# Tuning an antibody against a Vagococcus YozE SAM-like domain-containing protein

Target sequence: MRNKSFHQFVQTKRNPKATDALATLAEEICQDSQFPRFSTEYNEISRYLEDSVNYVQSMDHFDVLWQQYEENT

Starting antibody Fv (heavy chain H: and light chain L:, each numbered sequentially): VH: QVQLVQSGAEVKKPGSSVKVSCKASGGSFRRDLISWVRQAPGQGLEWMGGIFLVLDTTNYAQKFQGRVTITADESTSTAYMELSSLRSEDTAVYYCARDNLEPGKRFVIIVWGQGTMVTVSS VL: QSVLTQPPSVSGAPGQRVTISCTGGNSNIGAGNSIHWYQQLPGAAPKLLIYGNNKRPSGVPDRFSGSQSGTSASLAITGLQADDEADYYCQSYDIILVKWFFGGGTQLTVL

Folding the sequences together gives this model.
């Protein structure tokens, strides 16, 4: 069991002044009040991002953020 | 099965350049993070730089900044490393190595090419 | 100078346990970045041995294990065999920056 949810991890990487695609996605996730805040499960979050939001430019960017989460947990 | 196949050994004169190729097979090349690592005789592994097309990012170790160029050709699934202004100290085996961005997974397997010997002598 | 520091050499007798340390800092291991370990047999390309601090890829025997604490990581080899005589490297990377960091390497001698 991981110590930190994906949403909590993304908050530690927040950089609201950066404009690159990863920083933009991270900011949108942090501002999304409906995000599954406690989830540690790739499939749950992936499905949410694909089905429930309109701010994801590319799921490849999410997969990179997820990979970084895997490396730090 | 992912494999990396590198171009053959080269003998070069000081002051010239060398360009080593690294062809990836198996998998999605665009999602590969390709790094170049060299090893001089009897020495440790030395990271030179890498390229990751998903992020449109190429980065170089400070030691090689200005002498190394790393590129990729997505249509042939081939990465290249070019090192210029060669010196005898650049004599080494040059490796390419890859990680692949797999959805929901950690990079779990790093695949290494077979290595390319580059000898710089006058 | 390597960002990750390893002892230049270690030795052990067959059947014994050896450990190889990898010391980083607050910006890498201390920030939660994973350490990966590679074995390089004489004349061969490096081969992944341990990933994510403590995970073994298929085909790596369980006598190889990894651990991490604070700003350091450790590779342990038990039941030492002559075929374990090799160079061992720790590595971390930053996928966002496309940047790899290798330790200086540790030569393991089996006596």
């Amino acid at each position: 069991m991981r110590n930190k949810s994906f949403h909590q991890f993304v908050q530690t990487k927040r950089n609201p002044k950066a404009t690159d695609a990863l920083a933009t996605l991270a900011e949108e996730i942090c501002q999304d009040s409906q995000f599954p805040r406690f989830s540690t499960e790739y499939n749950e979050i992936s499905r949410y991002l694909e089905d429930s939001v309109n701010y994801v430019q590319s799921m490849d960017h999410f997969d990179v953020l997820w990979q970084q989460y895997e490396e730090n947990t | 099965q992912v494999q990396l196949v590198q171009s053959g050994a080269e003998v070069k004169k000081p002051g010239s350049s060398v360009k080593v190729s690294c062809k990836a097979s198996g998998g999605s090349f665009r999602r590969d993070l390709i790094s170049w690592v060299r090893q001089a005789p009897g020495q440790g592994l030395e990271w030179m730089g890498g390229i990751f097309l998903v992020l449109d990012t190429t980065n170089y170790a400070q030691k090689f900044q200005g002498r190394v160029t790393i590129t990729a050709d997505e249509s042939t699934s081939t990465a290249y490393m070019e090192l210029s202004s060669l010196r005898s100290e650049d004599t080494a085996v040059y490796y390419c190595a890859r990680d692949n961005l797999e959805p929901g997974k950690r990079f779990v397997i790093i695949v290494w090419g077979q290595g390319t010997m580059v000898t710089v002598s006058s | 100078q390597s960002v990750l520091t390893q002892p230049p050499s270690v030795s052990g007798a067959p059947g014994q346990r050896v450990t190889i340390s990898c010391t980083g800092g607050n910006s890498n291991i201390g920030a939660g970045n994973s350490i990966h370990w590679y074995q390089q047999l004489p004349g061969a390309a490096p081969k992944l041995l341990i990933y994510g601090n403590n995970k073994r890829p298929s085909g790596v025997p369980d006598r190889f294990s990894g651990s991490q604490s604070g700003t350091s990581a450790s590779l342990a080899i038990t039941g030492l065999q002559a075929d374990d005589e090799a160079d061992y490297y720790c590595q971390s990377y930053d996928i966002i920056l496309v940047k790899w960091f290798f330790g200086g390497g540790t030569q393991l001698t089996v006596l």

Every structure and every change in binding here comes from prediction, not measurement.

## 1. H:L55T/L:S34P

What is the predicted binding consequence of H:L55T/L:S34P? Decline. In the parent, H:Leu55 in CDR-H2 packs against target Leu22 and Val64, while L:Ser34 in CDR-L1 hydrogen-bonds to target Glu71. The variant cannot be placed reliably. Threonine offers less hydrophobic surface and proline lacks serine's hydroxyl, so either mutation could be responsible. The starting design remains the parent.

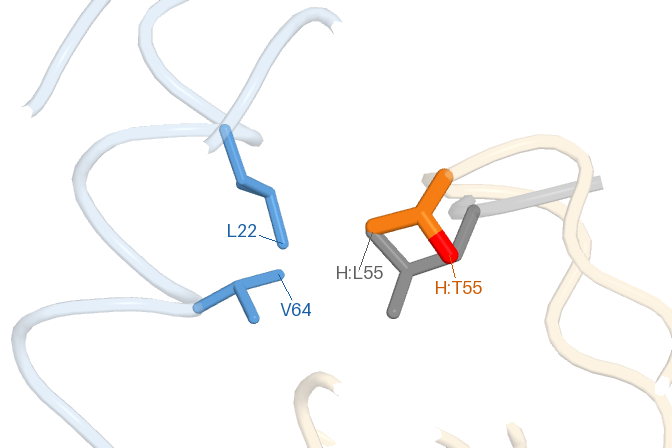
H:L55T beside target Leu22 and Val64, with the old side chain gray, the new one orange and target residues blue. Throughout, dashed lines are the polar contacts of just the one model drawn; some don't hold up in repeat predictions, and the text doesn't count them.

## 2. H:L55Y/H:R106F

In which direction does H:L55Y/H:R106F move predicted binding? Downward, again without a trustworthy pose. Phenylalanine cannot reproduce the salt bridges from H:Arg106, in CDR-H3, to target Glu70 and Glu71, and tyrosine may be too bulky beside target Leu22 and Val64. Neither is kept.

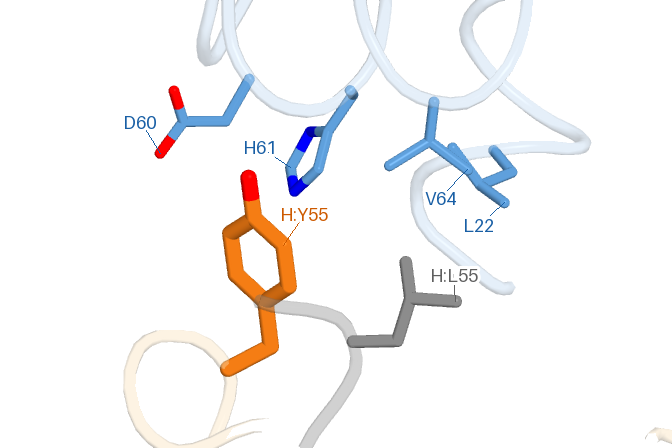
H:L55Y laid onto the parent's pose, with target Leu22, Asp60, His61 and Val64.

## 3. H:D99E/L:Y93H

What does H:D99E/L:Y93H do to complex formation? It is predicted to favor it. In CDR-L3, L:His93 preserves the tyrosine's hydrogen bond to target Glu71. H:Asp99 had no stable contact, and the longer glutamate brings a like charge near that same Glu71, hardly an obvious benefit. The gain may come from CDR-H3 settling differently: H:Pro103 now packs on target Trp66, and the H:Gly104 backbone bonds to target Glu70. This variant becomes the parent.

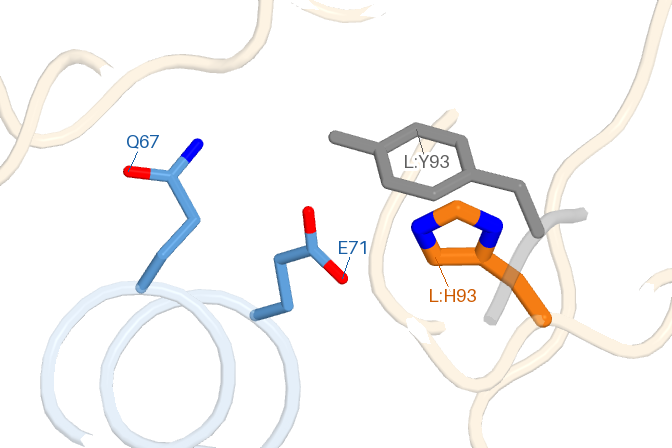
L:Y93H with target Gln67 and Glu71.

## 4. H:V54I

With H:V54I, is binding tightened or loosened? Loosened, the prediction suggests. Both side chains pack against target Asp60, but the newly gained contacts of H:Pro103 and H:Gly104 disappear. The extra carbon in CDR-H2 may nudge the antibody out of position, so valine stays.

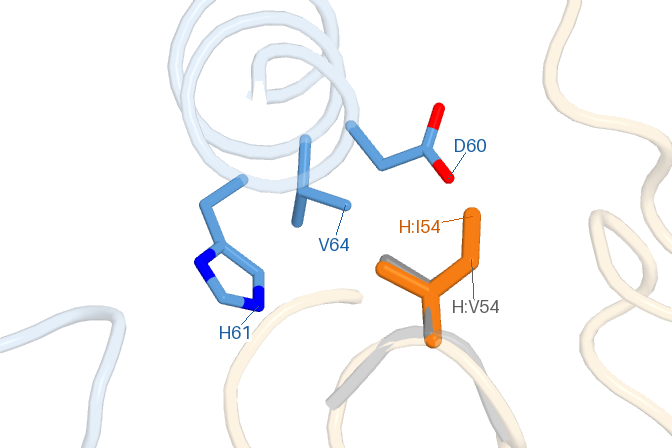
H:V54I with target Asp60, His61 and Val64.

## 5. H:L55I/H:E102Q/L:N54D

Does H:L55I/H:E102Q/L:N54D show higher predicted affinity than the parent? Yes, enhanced. H:Ile55 still covers target Leu22 and Val64. H:Glu102 only grazed target Gln67 and Glu70, whereas the glutamine's backbone hydrogen-bonds to Gln67; shedding a negative charge plausibly suits this acidic surface. Light-chain position 54 stays out of steady contact. Elsewhere, the H:Arg106 backbone bonds to target Glu70, and L:Ile96 reaches target Lys13 and Leu65. The mutations go forward together, their individual shares unknown.

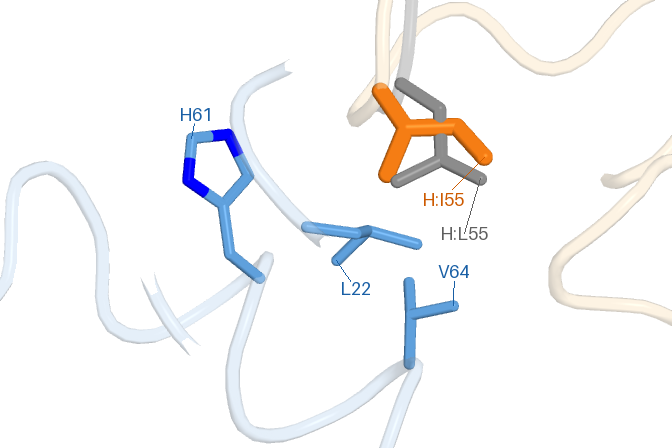
H:L55I with target Leu22, His61 and Val64.

## 6. H:L101Y/H:Q102E

Is the expected effect of H:L101Y/H:Q102E on affinity enhancing, neutral or detrimental? Strongly detrimental. H:Leu101 in CDR-H3 rests on target Asp63, Val64 and Gln67, and tyrosine loses Val64. H:Glu102 gives up the bond to target Gln67, and the H:Arg106 backbone releases target Glu70. Both a poorly fitting ring and the restored charge may contribute. The parent stands.

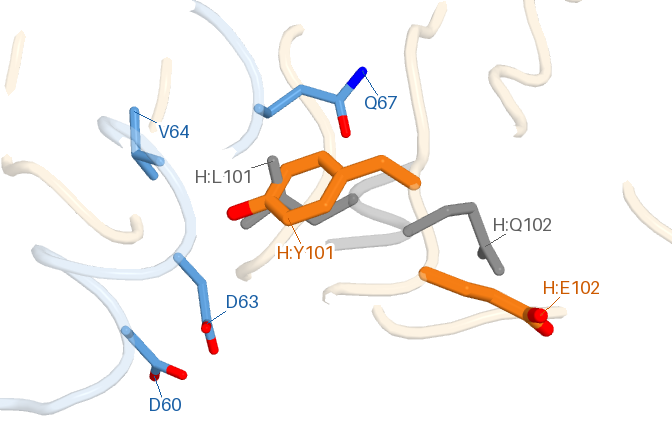
H:L101Y/H:Q102E with target Asp60, Asp63, Val64 and Gln67.

## 7. H:I55L/L:N53E

What verdict describes predicted binding after H:I55L/L:N53E? Decline. Leucine packs on target Leu22 and Val64 just as isoleucine did, and light-chain position 53 has no lasting contact before or after. Yet H:Leu101 and H:Gln102 lose their hold on target Gln67, and H:Pro103 leaves target Asp63. The mutated residues' own contacts do not explain this, and both changes are dropped.

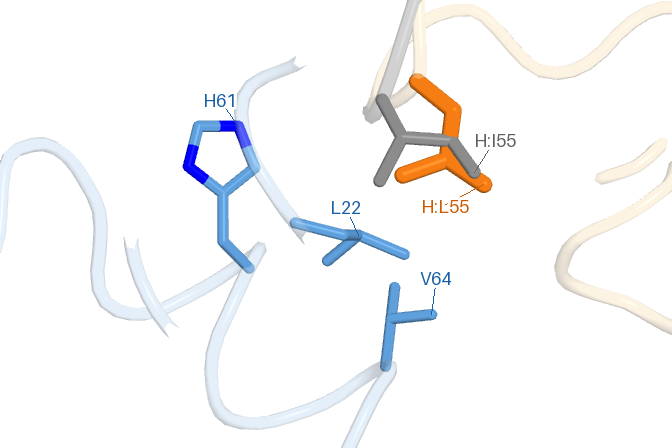
H:I55L with target Leu22, His61 and Val64.

## 8. H:P103G

Which way does predicted binding go with H:P103G? Upward. Proline packed on target Tyr42 and Asp63, which glycine merely brushes. H:Glu99 gains a hydrogen bond to target Gln67, although H:Arg106 loses its backbone bond to target Glu70 and approaches the like-charged target Arg2. Freeing the backbone from proline's ring may let CDR-H3 sit more comfortably. This is the new parent.

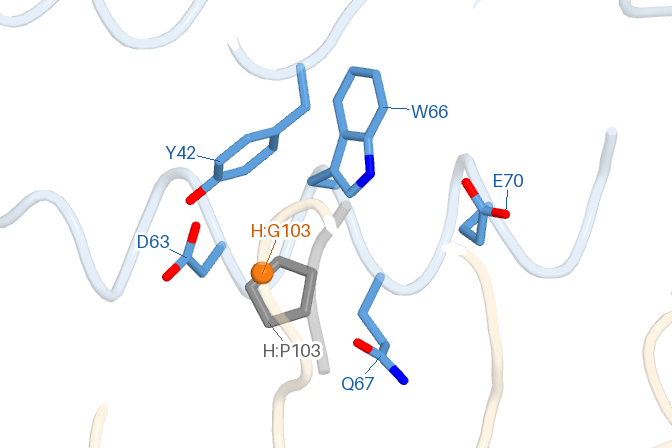
H:P103G with target Tyr42, Asp63, Trp66, Gln67 and Glu70.

## 9. H:L101A/L:G52V/L:K55R

How should H:L101A/L:G52V/L:K55R affect complex formation? It is predicted to disfavor it strongly. H:Ala101 loses target Val64 and scarcely reaches Asp63 and Gln67. In CDR-L2, L:Val52 packs on target Glu71, which glycine only skimmed, while L:Arg55 stays as peripheral as the lysine. Polar links to target Glu41, Gln67 and Asn72 also vanish. The space vacated by leucine is a likely cause, though untested alone. Nothing carries forward.

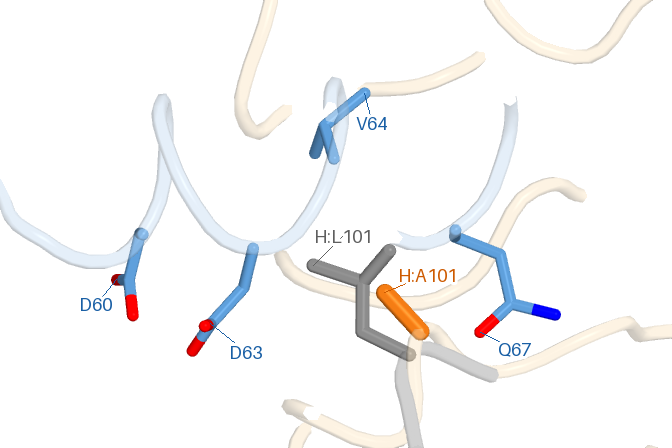
H:L101A with target Asp60, Asp63, Val64 and Gln67.

## 10. H:F52W/H:L101I/L:D94N

Does H:F52W/H:L101I/L:D94N tighten or loosen binding? It loosens it greatly, going by the model. H:Trp52 keeps phenylalanine's contact with target Val64, and L:Asn94, like the aspartate, hardly meets target Gln68. H:Ile101 retains only target Asp63, and the same polar links break as in the previous variant. Leucine's shape may matter as much as its hydrophobicity, though the other mutations could contribute. The parent is retained.

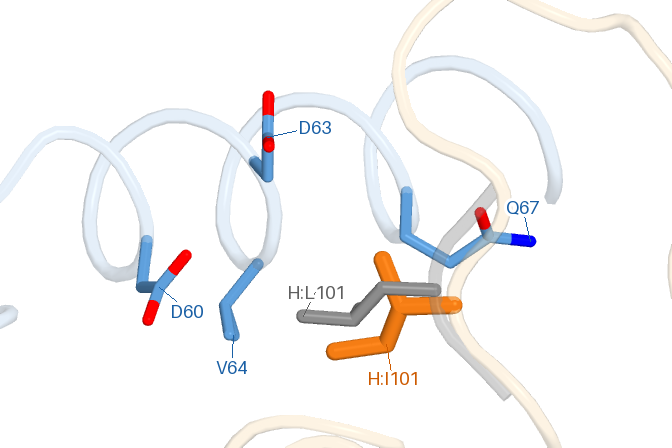
H:L101I with target Asp60, Asp63, Val64 and Gln67.

## 11. H:R106K

Is H:R106K expected to improve on the parent's affinity? No, it is comparable. Arginine packed on target Glu70 and formed a salt bridge with target Glu41, but lay near target Arg2. Lysine gives up both the bridge and the repulsion, which may cancel, and only grazes Glu70. L:Ile95 also slips off target Glu71. Arginine stays for this step.

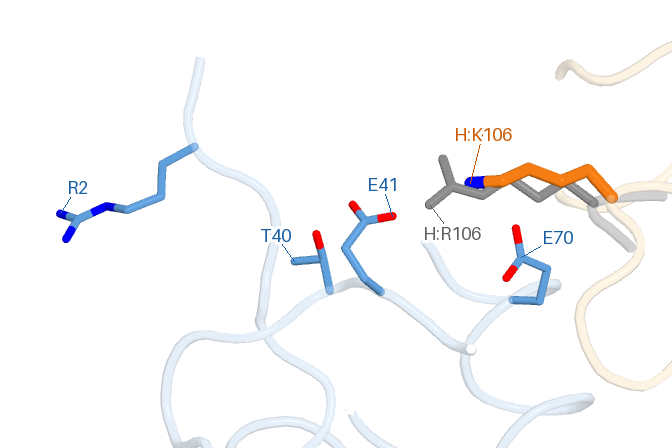
H:R106K with target Arg2, Thr40, Glu41 and Glu70.

## 12. L:G32R

Would you class the predicted effect of L:G32R as enhancing, neutral or detrimental? Detrimental. This CDR-L1 glycine lay lightly against target Asn72. The arginine's backbone bonds to target Lys13, but L:Ile95 loses its packing on target Glu71. A bulky positive group near a lysine may cost more than the bond repays, and glycine is kept.

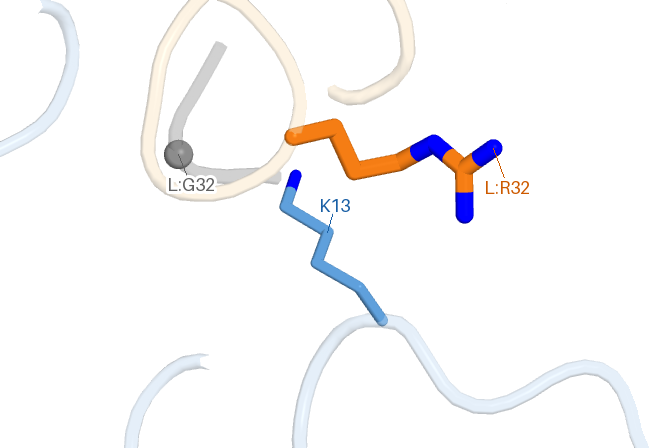
L:G32R near target Lys13, with the parent laid onto the variant's pose.

## 13. H:R106K/H:F107I/L:I96L/L:L97K

What is predicted for binding with H:R106K/H:F107I/L:I96L/L:L97K? Improvement. In CDR-L3, L:Leu96 keeps isoleucine's packing on target Lys13, Leu22, Leu65 and Gln68 and adds Val64, although its backbone bond to Gln68 goes. H:Lys106 packs on target Glu70, heavy-chain position 107 remains marginal, and light-chain position 97 makes no steady contact. H:Glu99 loses its bond to target Gln67. Since H:R106K alone was neutral, fuller coverage of the hydrophobic patch is a plausible explanation, though not an isolated one. This variant becomes the parent.

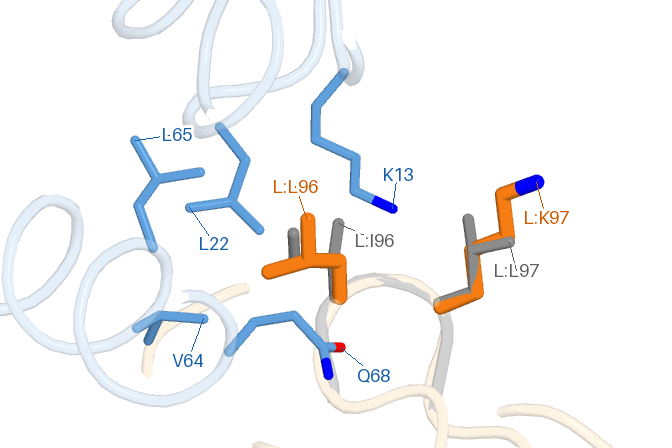
L:I96L/L:L97K with target Lys13, Leu22, Val64, Leu65 and Gln68.

## 14. H:L101T/H:G103E/L:I95L/L:L96R

In which direction does H:L101T/H:G103E/L:I95L/L:L96R shift predicted binding? Sharply downward, with no dependable pose. Judging from the parent, L:Arg96 would put a charge on the hydrophobic patch beside target Lys13, and H:Glu103 an acid near target Asp63. H:Thr101 shortens a well-packed side chain, while L:Leu95 reshapes one that lay along target Gln67, Gln68 and Glu71. Any of these could hurt, and none is kept.

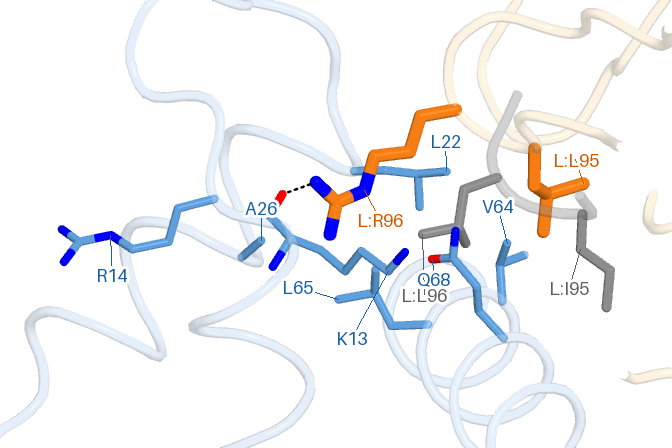
L:L96R/L:I95L with target Lys13, Leu22, Val64, Leu65 and Gln68.

## 15. H:L101H

What does H:L101H mean for complex formation? It is predicted to be strongly disfavored. Histidine keeps target Gln67 but loses Asp63 and Val64, and the H:Gln102 backbone bond to Gln67 breaks. New hydrogen bonds from L:Ser34 to target Glu71 and from the L:Leu96 backbone to target Gln68 do not compensate. This lone mutation is the clearest evidence that the site favors leucine, probably because its nonpolar branch reaches Val64. Leucine stays.

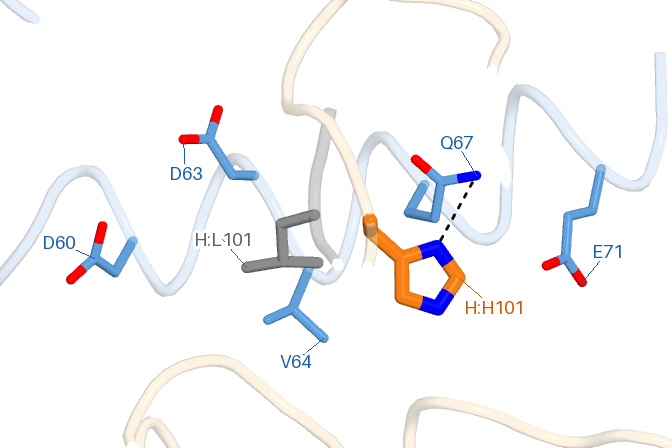
H:L101H with target Asp60, Asp63, Val64, Gln67 and Glu71.

## 16. H:R31W/H:E99D/L:G52V/L:L96P

With H:R31W/H:E99D/L:G52V/L:L96P, is binding tighter or looser? Much looser, by the look of the prediction, and the pose is unresolved. Tryptophan cannot form the salt bridges from H:Arg31, in CDR-H1, to target Asp60 and Asp63, and proline probably cannot span the patch that L:Leu96 covered. The other mutations alter residues near target Glu71. Their effects cannot be separated, and the parent is unchanged.

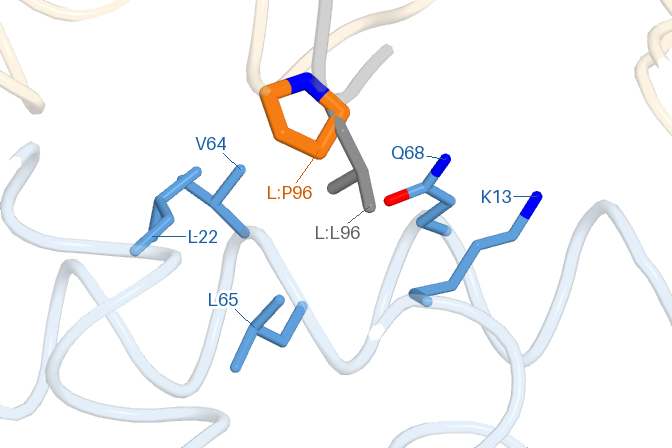
L:L96P with target Lys13, Leu22, Val64, Leu65 and Gln68.

## The final design and what the target favors

Variant 13 is the best overall, with a confidently modelled interface and far better predicted binding than the start. It carries H:L55I/H:D99E/H:E102Q/H:P103G/H:R106K/H:F107I and L:N54D/L:Y93H/L:I96L/L:L97K.

Final sequence: VH: QVQLVQSGAEVKKPGSSVKVSCKASGGSFRRDLISWVRQAPGQGLEWMGGIFLVIDTTNYAQKFQGRVTITADESTSTAYMELSSLRSEDTAVYYCARENLQGGKKIVIIVWGQGTMVTVSS VL: QSVLTQPPSVSGAPGQRVTISCTGGNSNIGAGNSIHWYQQLPGAAPKLLIYGNDKRPSGVPDRFSGSQSGTSASLAITGLQADDEADYYCQSHDILKVKWFFGGGTQLTVL

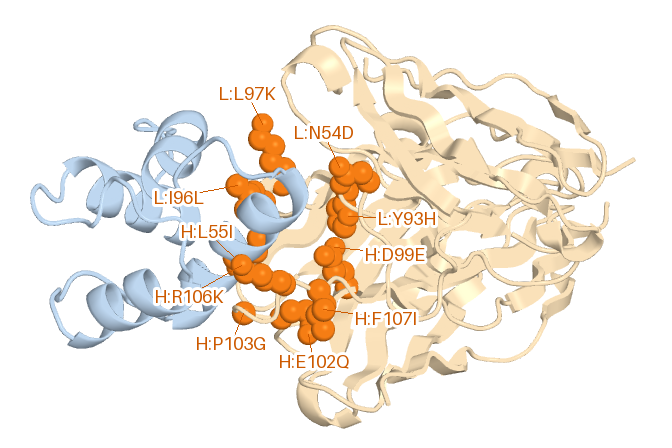
The final complex, with the target pale blue, the antibody pale orange and side chains that differ from the start as orange spheres.

The predictions favor hydrophobic coverage of the helical surface around target Leu22, Val64 and Leu65, supplied by H:Phe52, H:Ile55, H:Leu101 and L:Leu96. Heavy-chain position 101 looks especially demanding: every variant replacing its leucine fared far worse, though only histidine was tested alone.

Around this core, they favor a positive H:Arg31 against target Asp60 and Asp63, a compact H:Val54, a neutral H:Gln102 at target Gln67 and a flexible H:Gly103. Either lysine or arginine serves at heavy-chain position 106, beside target Glu70. Target Glu71 is held by hydrogen bonds from L:Ser34 and L:His36 and by packing from L:Ile95 and H:Val108.

The predictions argue against extra bulk at H:Val54 and arginine in place of L:Gly32. Less certainly, since these changes came in combinations, they also discourage arginine or proline at L:Leu96, threonine or tyrosine at H:Ile55, and acids at H:Gln102 or H:Gly103.